# Tuning a minibinder against a Brevibacillus thioredoxin family protein

The target is a thioredoxin family protein from Brevibacillus, or possibly one domain of it.

Target sequence: MEELSRTSIANILDPASSGKAAVFIYTPLCGTCKLAARMLEIVEQMLPGLPLYQVNINAMPELAEKWQVTSVPGLYLVERGVIAEKHFALHSVDFLYQQLKSFF

Starting binder, a 94-residue minibinder: GPTQIDVIIEALRLAIKHLENKPRLTAADRRVLRRTKRLLRAVERYKREGRDNSEAALERQIQLVKPIVAFARRPGVDPNAADRGIDEIMAIVN

In silico complex, binder last:
């Protein structure tokens, strides 16, 4: 997964943007985050080219505030700067594949 | 909840499903499909045996399963990368 840059964040948050994005929120030294990241790595092989990003939320406190992030891991599905879906129970590759395939 | 070995098993099952559902299988598709089914059985046995599944070894297996999934899901992907992934995981779990 591509690490979310500040340029990409500005575009993702812009309501004038027509795009969709998926943002995986993690912290370092989080075991459940590591497992979820492995699942999403497999999903990327099934759905290459999706705008799927990861972000260490400790390095992006402005995003944590804006999105009211209180837990990790989390998968946020965003359209035109608006959170359309939040997923915290990242239970399986198949679940994540279906959610991402359906949203995009 | 799920573990890393479960991620590997699920990935192999999804790869098999996608290959089986192809309307037209090439020779490479049939070979990779057969070999991936053997690999899945070996990994399932490895899990049941409760062998030492260090985090580093399981992370390695995740990286090796990626080209198998890529080949199964996407047209035009080189089967040699899938073959290498199968060989290396098989060596780990046997």

The target's site includes a helical stretch from Lys34 to Met46, another bearing Val93, Asp94 and Tyr97, and the loop residues Pro48, His91 and Ser92. The binder meets it mainly through helices 1 and 3. All structures and substitution effects here are computed, not measured. Each mutant is built on the running best and compared with it.

## The binder's helix 1 and the middle of helix 3

Q: The binder's Leu14, in helix 1, rests against the target's Met46 and Val93. Is L14Y predicted to outperform the starting design?

A: No, it underperforms by far, with no reliable bound structure predicted. Tyrosine's ring may be too large for this spot.

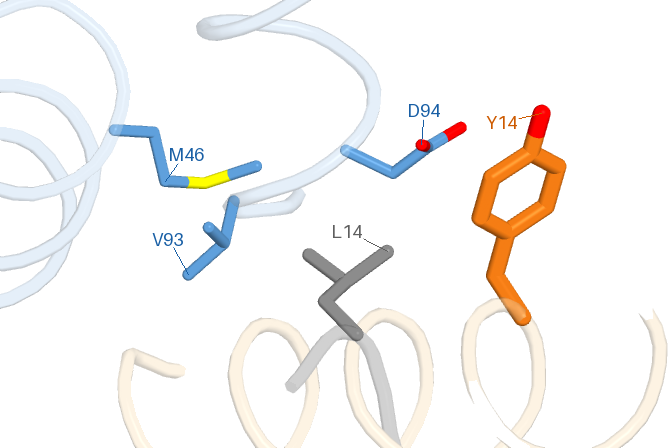
L14Y overlaid on the earlier pose near the target's Met46, Val93 and Asp94, with the old side chain gray, the new one orange and the target's residues blue. Dashes in these pictures mark polar contacts in a single prediction; the discussion ignores those that don't recur across predictions.

Q: The binder's Val7, also in helix 1, touches the target's Met39. True or false: V7R weakens predicted binding.

A: True, it becomes much weaker, and the complex cannot be modelled confidently. A long, charged arginine probably suits this nonpolar contact poorly.

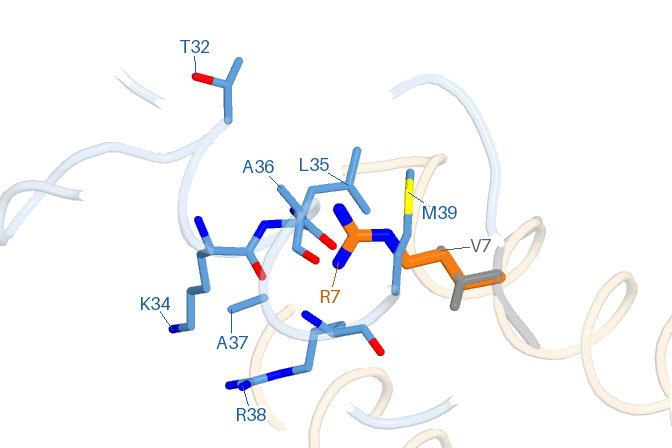
V7R overlaid on the earlier pose near the target's Leu35, Arg38 and Met39.

Q: The binder's Gln63, in helix 3, only grazes the target's Glu41. Which way does predicted affinity move with Q63S?

A: Sharply downward, with no dependable pose. So light a contact does not explain so large a loss.

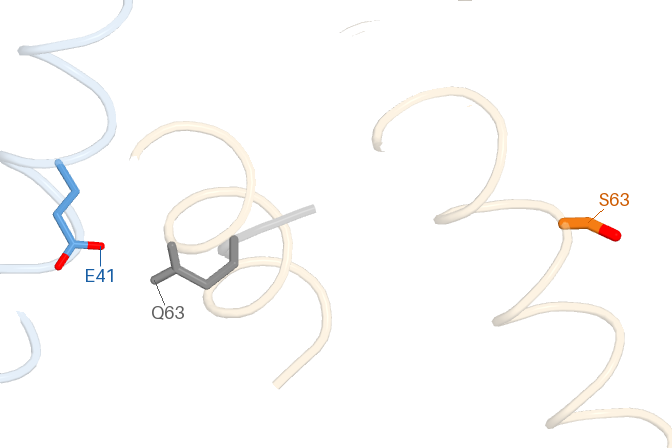
Q63S overlaid on the earlier pose beside the target's Glu41.

Q: Would you expect L14W, replacing the leucine against the target's Met46 and Val93, to make a better or a worse binder?

A: A far worse one in the prediction, with no trustworthy placement. Tryptophan is bulkier than tyrosine, which again suggests crowding.

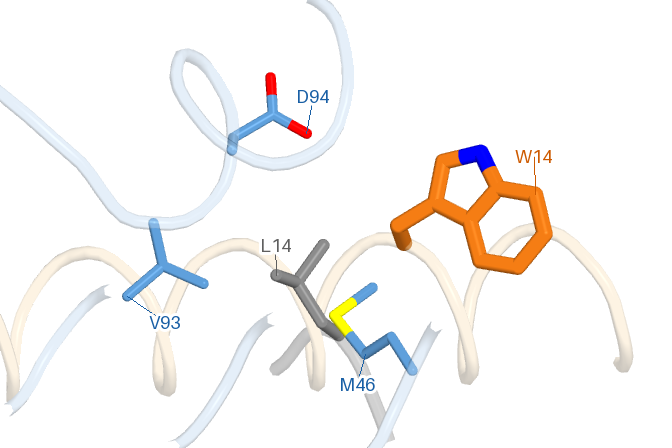
L14W overlaid on the earlier pose near the target's Met46, Val93 and Asp94.

Q: Q63D puts an acid in place of the glutamine that brushes the target's Glu41. Is it predicted to outperform the running best?

A: No, it falls far behind, and its binding mode is uncertain. Repulsion from Glu41 could contribute, but neutral serine fares badly too. Both lack glutamine's reach, which may matter more.

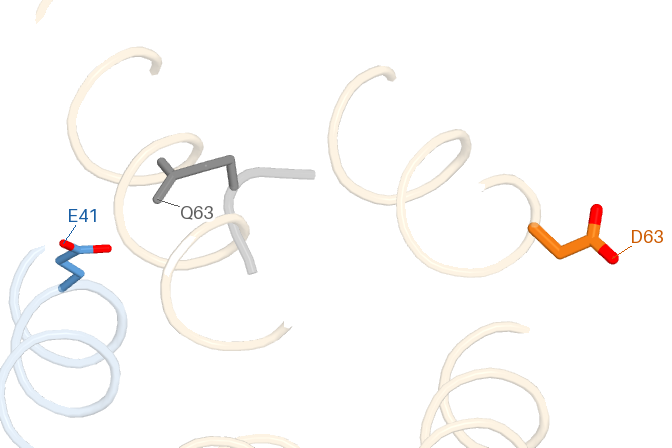
Q63D overlaid on the earlier pose beside the target's Glu41.

Q: True or false: L14F, at the binder's contact with the target's Met46 and Val93, makes a weaker predicted binder.

A: True, much weaker, with no convincing complex. Phenylalanine is nonpolar like leucine, so the likely trouble with the aromatics is size and shape.

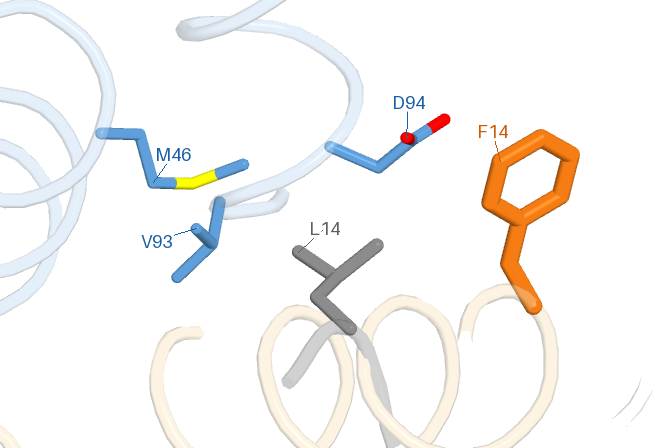
L14F overlaid on the earlier pose near the target's Met46, Val93 and Asp94.

Q: The binder's Lys66, in helix 3, lies against the target's Glu41 and Gln45, forming a salt bridge with Glu41. Where does predicted affinity go with K66L?

A: Upward, and this mutant becomes the running best. Leu66 gives up the salt bridge, still touches both residues and also reaches the target's Ile42. The binder's Gln4, Ala70 and Arg73 now meet the target's Leu35, Gln45 and Tyr97 respectively, while its Val69 leaves the target's Met46. A shorter, uncharged side chain may let the binder settle more favorably.

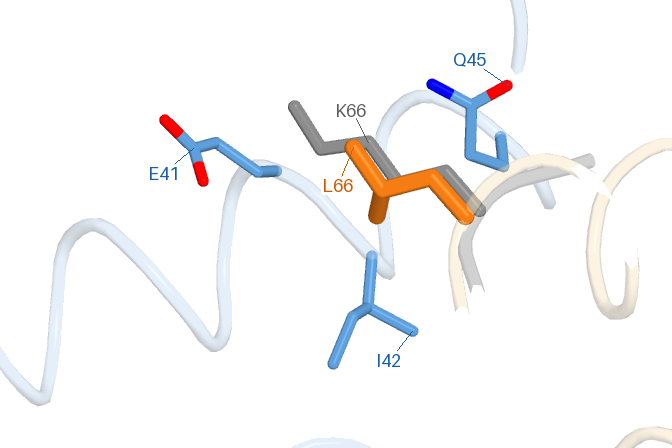
K66L with the target's Glu41, Ile42 and Gln45.

Q: The binder's Ala11, in helix 1, sits against the target's Ile42. Does A11Y turn the design into a better or a worse predicted binder?

A: A far worse one, with no reliable pose. Where a methyl group already reaches the target, a ring probably has no room.

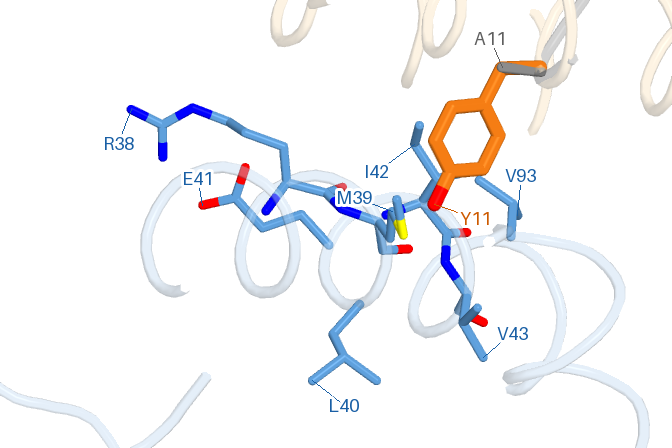
A11Y overlaid on the earlier pose near the target's Met39, Ile42 and Val93.

## Around the target's Met46, Val93 and Tyr97

Q: The binder's Arg73, in helix 3, contacts the target's Met46 and Tyr97 and hydrogen-bonds to the latter. Is R73A predicted to outperform the running best?

A: No, they perform about alike, so Arg73 stays. Ala73 touches only Met46. Meanwhile the binder's Leu14 and Val69 gain contact with the target's Asp94 and Met46 respectively, and its Arg74 hydrogen-bonds to the backbone of the target's Gln45. Either arginine adds little at position 73, or these gains offset its loss.

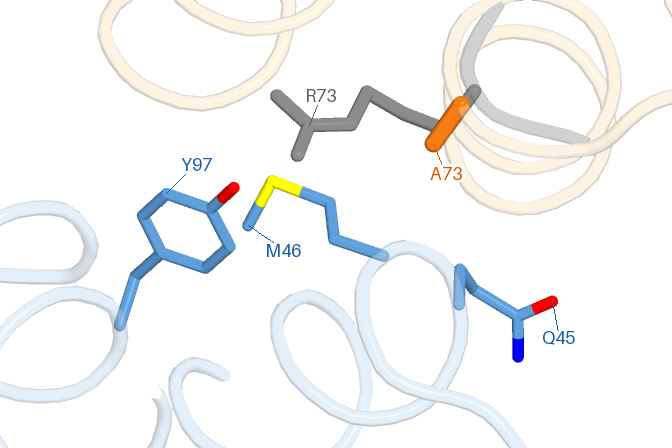
R73A with the target's Gln45, Met46 and Tyr97.

Q: The binder's Glu10, in helix 1, nestles against the target's Ser92 and Val93 and hydrogen-bonds to the backbone of Val93 and Asp94. True or false: E10V weakens predicted binding.

A: True, drastically, and no pose is convincing. Glutamate probably caps the exposed backbone NH groups at the start of the target's helix, which valine's side chain cannot do.

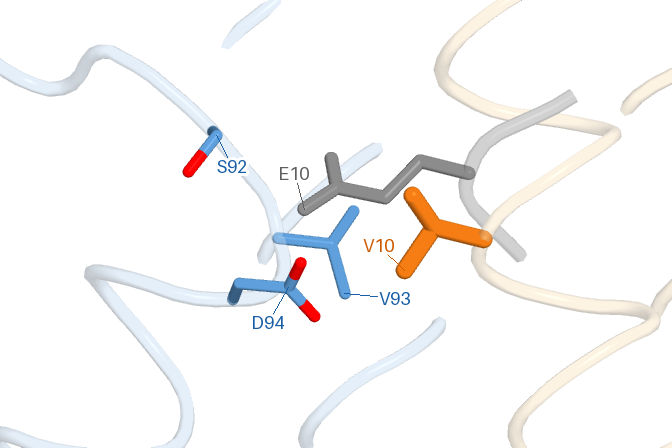
E10V with the target's Ser92, Val93 and Asp94.

Q: L14Q makes the binder's contact with the target's Met46 and Val93 polar. Which way does predicted affinity move?

A: Downward, though less than with the aromatics. Gln14 keeps Met46 and hydrogen-bonds to the target's Asp94, but loses Val93. It seems slim enough to fit, yet the new bond apparently cannot replace leucine's nonpolar packing.

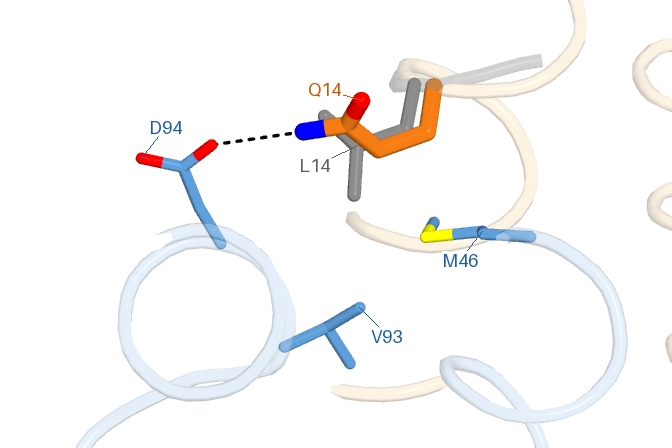
L14Q with the target's Met46, Val93 and Asp94.

Q: Could you judge whether E10F, replacing the glutamate bonded to the target's Val93 and Asp94 backbone, makes a better or a worse binder?

A: A far worse one is predicted, without a dependable complex. Like valine, phenylalanine offers no side-chain oxygen for those bonds, and extra nonpolar surface appears to be no substitute.

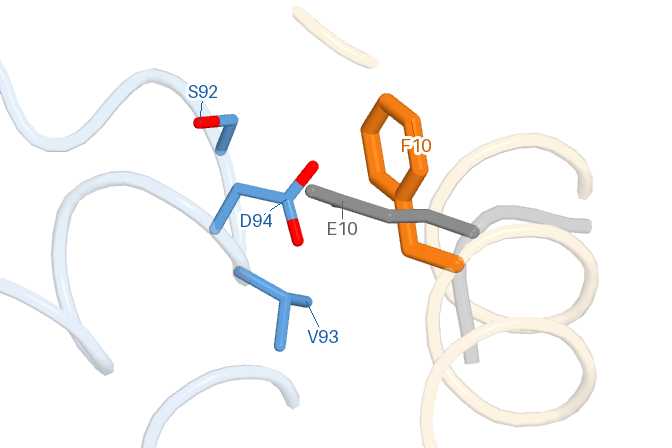
E10F with the target's Ser92, Val93 and Asp94.

Q: R73Y replaces the arginine that touches the target's Met46 and hydrogen-bonds to its Tyr97. Is this mutant predicted to outperform the running best?

A: Yes, it outperforms, and it is carried forward alongside K66L. Tyr73 lies against both residues without the hydrogen bond. The binder's Leu14, Val69 and Arg74 gain contact with the target's Asp94, Met46 and Gln45 respectively. Alanine brings similar side effects without improving, so the benefit plausibly comes from the ring packing against methionine and tyrosine.

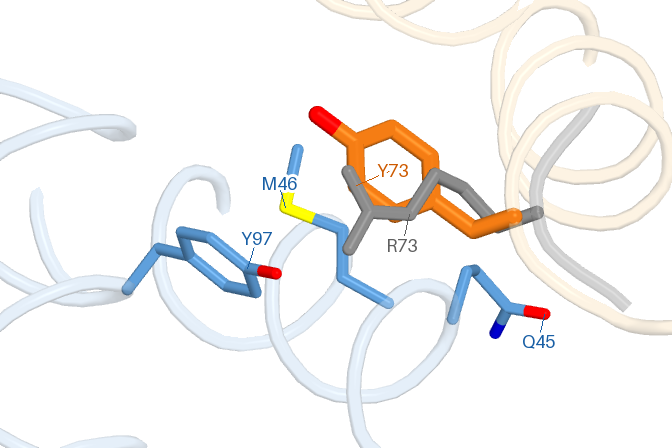
R73Y with the target's Gln45, Met46 and Tyr97.

## Along the target's Met39 and Ile42 and across to Val93

Q: True or false: A11R, at the alanine facing the target's Ile42, makes a weaker predicted binder.

A: True, much weaker, with no reliable placement. Arginine and tyrosine differ in chemistry but are both large, which points to a lack of space.

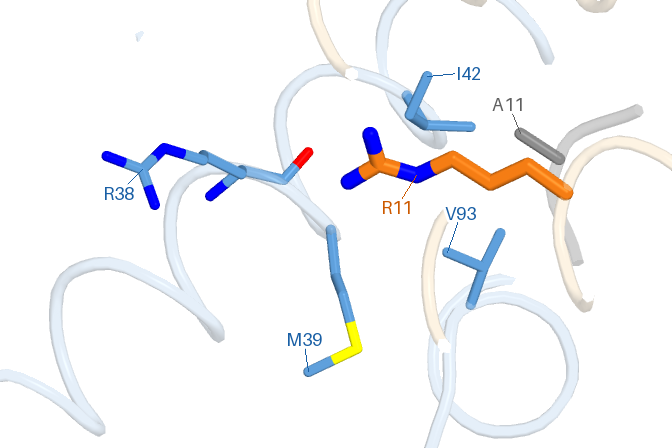
A11R overlaid on the earlier pose near the target's Arg38, Met39, Ile42 and Val93.

Q: The binder's Leu66 touches the target's Glu41, Ile42 and Gln45. Which direction does predicted affinity take with L66N?

A: It stays about where it is, and leucine is kept. Asn66 retains only Gln45. The binder's Gln63 gains contact with the target's Arg38, while its Glu55 loses a salt bridge to the target's Lys34. Leucine's packing on Ile42 thus seems dispensable, at least with Tyr73 present, and the earlier gain may owe more to removing lysine.

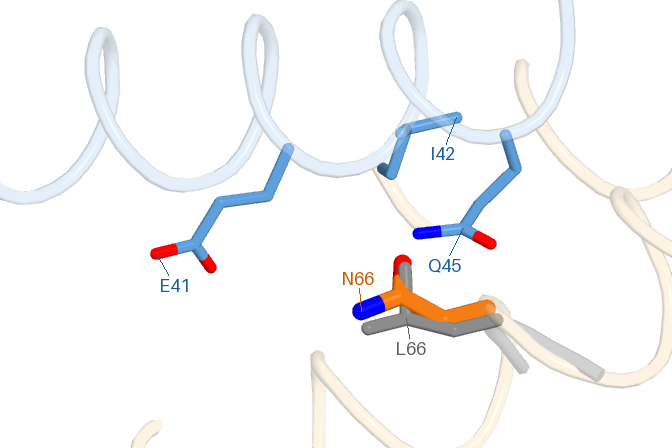
L66N with the target's Glu41, Ile42 and Gln45.

Q: The binder's Val7 now rests on the target's Leu35 and Met39. Would you expect V7Y to give a better or a worse binder?

A: A worse one, by the prediction. Tyr7 keeps both contacts, but the binder's Pro2 loses the target's Met39, and its Ala70 loses the target's Gln45. As with arginine, size may be the problem, here nudging the binder out of position.

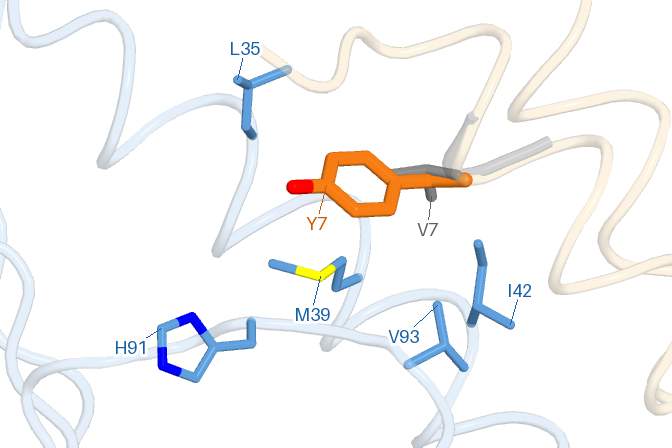
V7Y with the target's Leu35, Met39, Ile42, His91 and Val93.

Q: E10S shortens the side chain that meets the target's Ser92 and bonds to the backbone of its Val93 and Asp94. Is it predicted to outperform the running best?

A: No, it underperforms, though less severely than valine or phenylalanine. Ser10 only skims Val93 and Asp94, and the backbone bonds vanish. The binder's Glu59 and Val65 gain contact with the target's Arg38 and Ile42 respectively, without making up the loss. Serine is polar but probably too short.

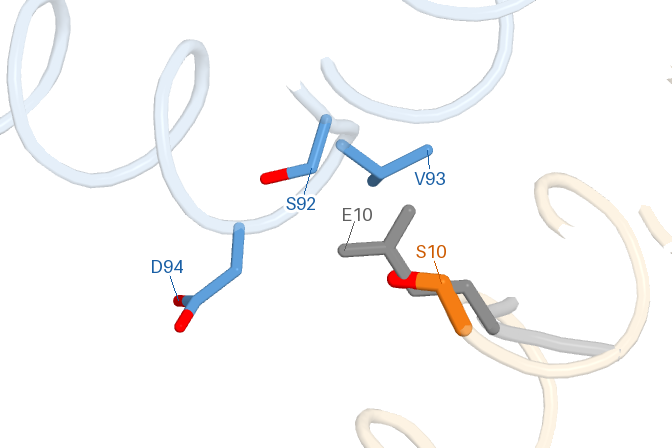
E10S with the target's Ser92, Val93 and Asp94.

## The whole interface

The best design overall is K66L+R73Y. It is predicted to bind far better than the start, and its interface is modelled with confidence.

Final sequence: GPTQIDVIIEALRLAIKHLENKPRLTAADRRVLRRTKRLLRAVERYKREGRDNSEAALERQIQLVLPIVAFAYRPGVDPNAADRGIDEIMAIVN

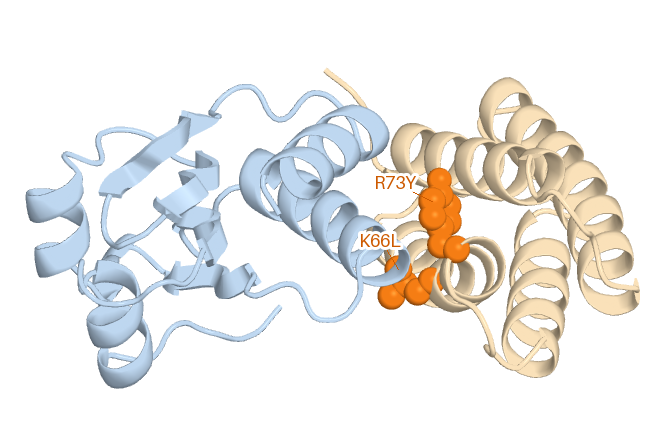
The final complex, with the target pale blue, the binder pale orange and the side chains that differ from the start as orange spheres.

On the binder's helix 1, the predictions favor a close fit: compact valine at 7 against the target's Leu35 and Met39, tiny alanine at 11 against its Ile42, and leucine at 14 against its Met46 and Val93. Position 10 calls for glutamate, which reaches the backbone of the target's Val93 and Asp94. They disfavor bulky residues at 7 and 11, aromatics or glutamine at 14, and nonpolar or short residues at 10.

On helix 3, they favor tyrosine at 73 against the target's Met46 and Tyr97. At 66, leucine is preferred to lysine despite the lost salt bridge, and asparagine does about as well as leucine. Position 63 is best left as glutamine, which hydrogen-bonds to the target's Glu41 in the final model; serine and aspartate are to be avoided there.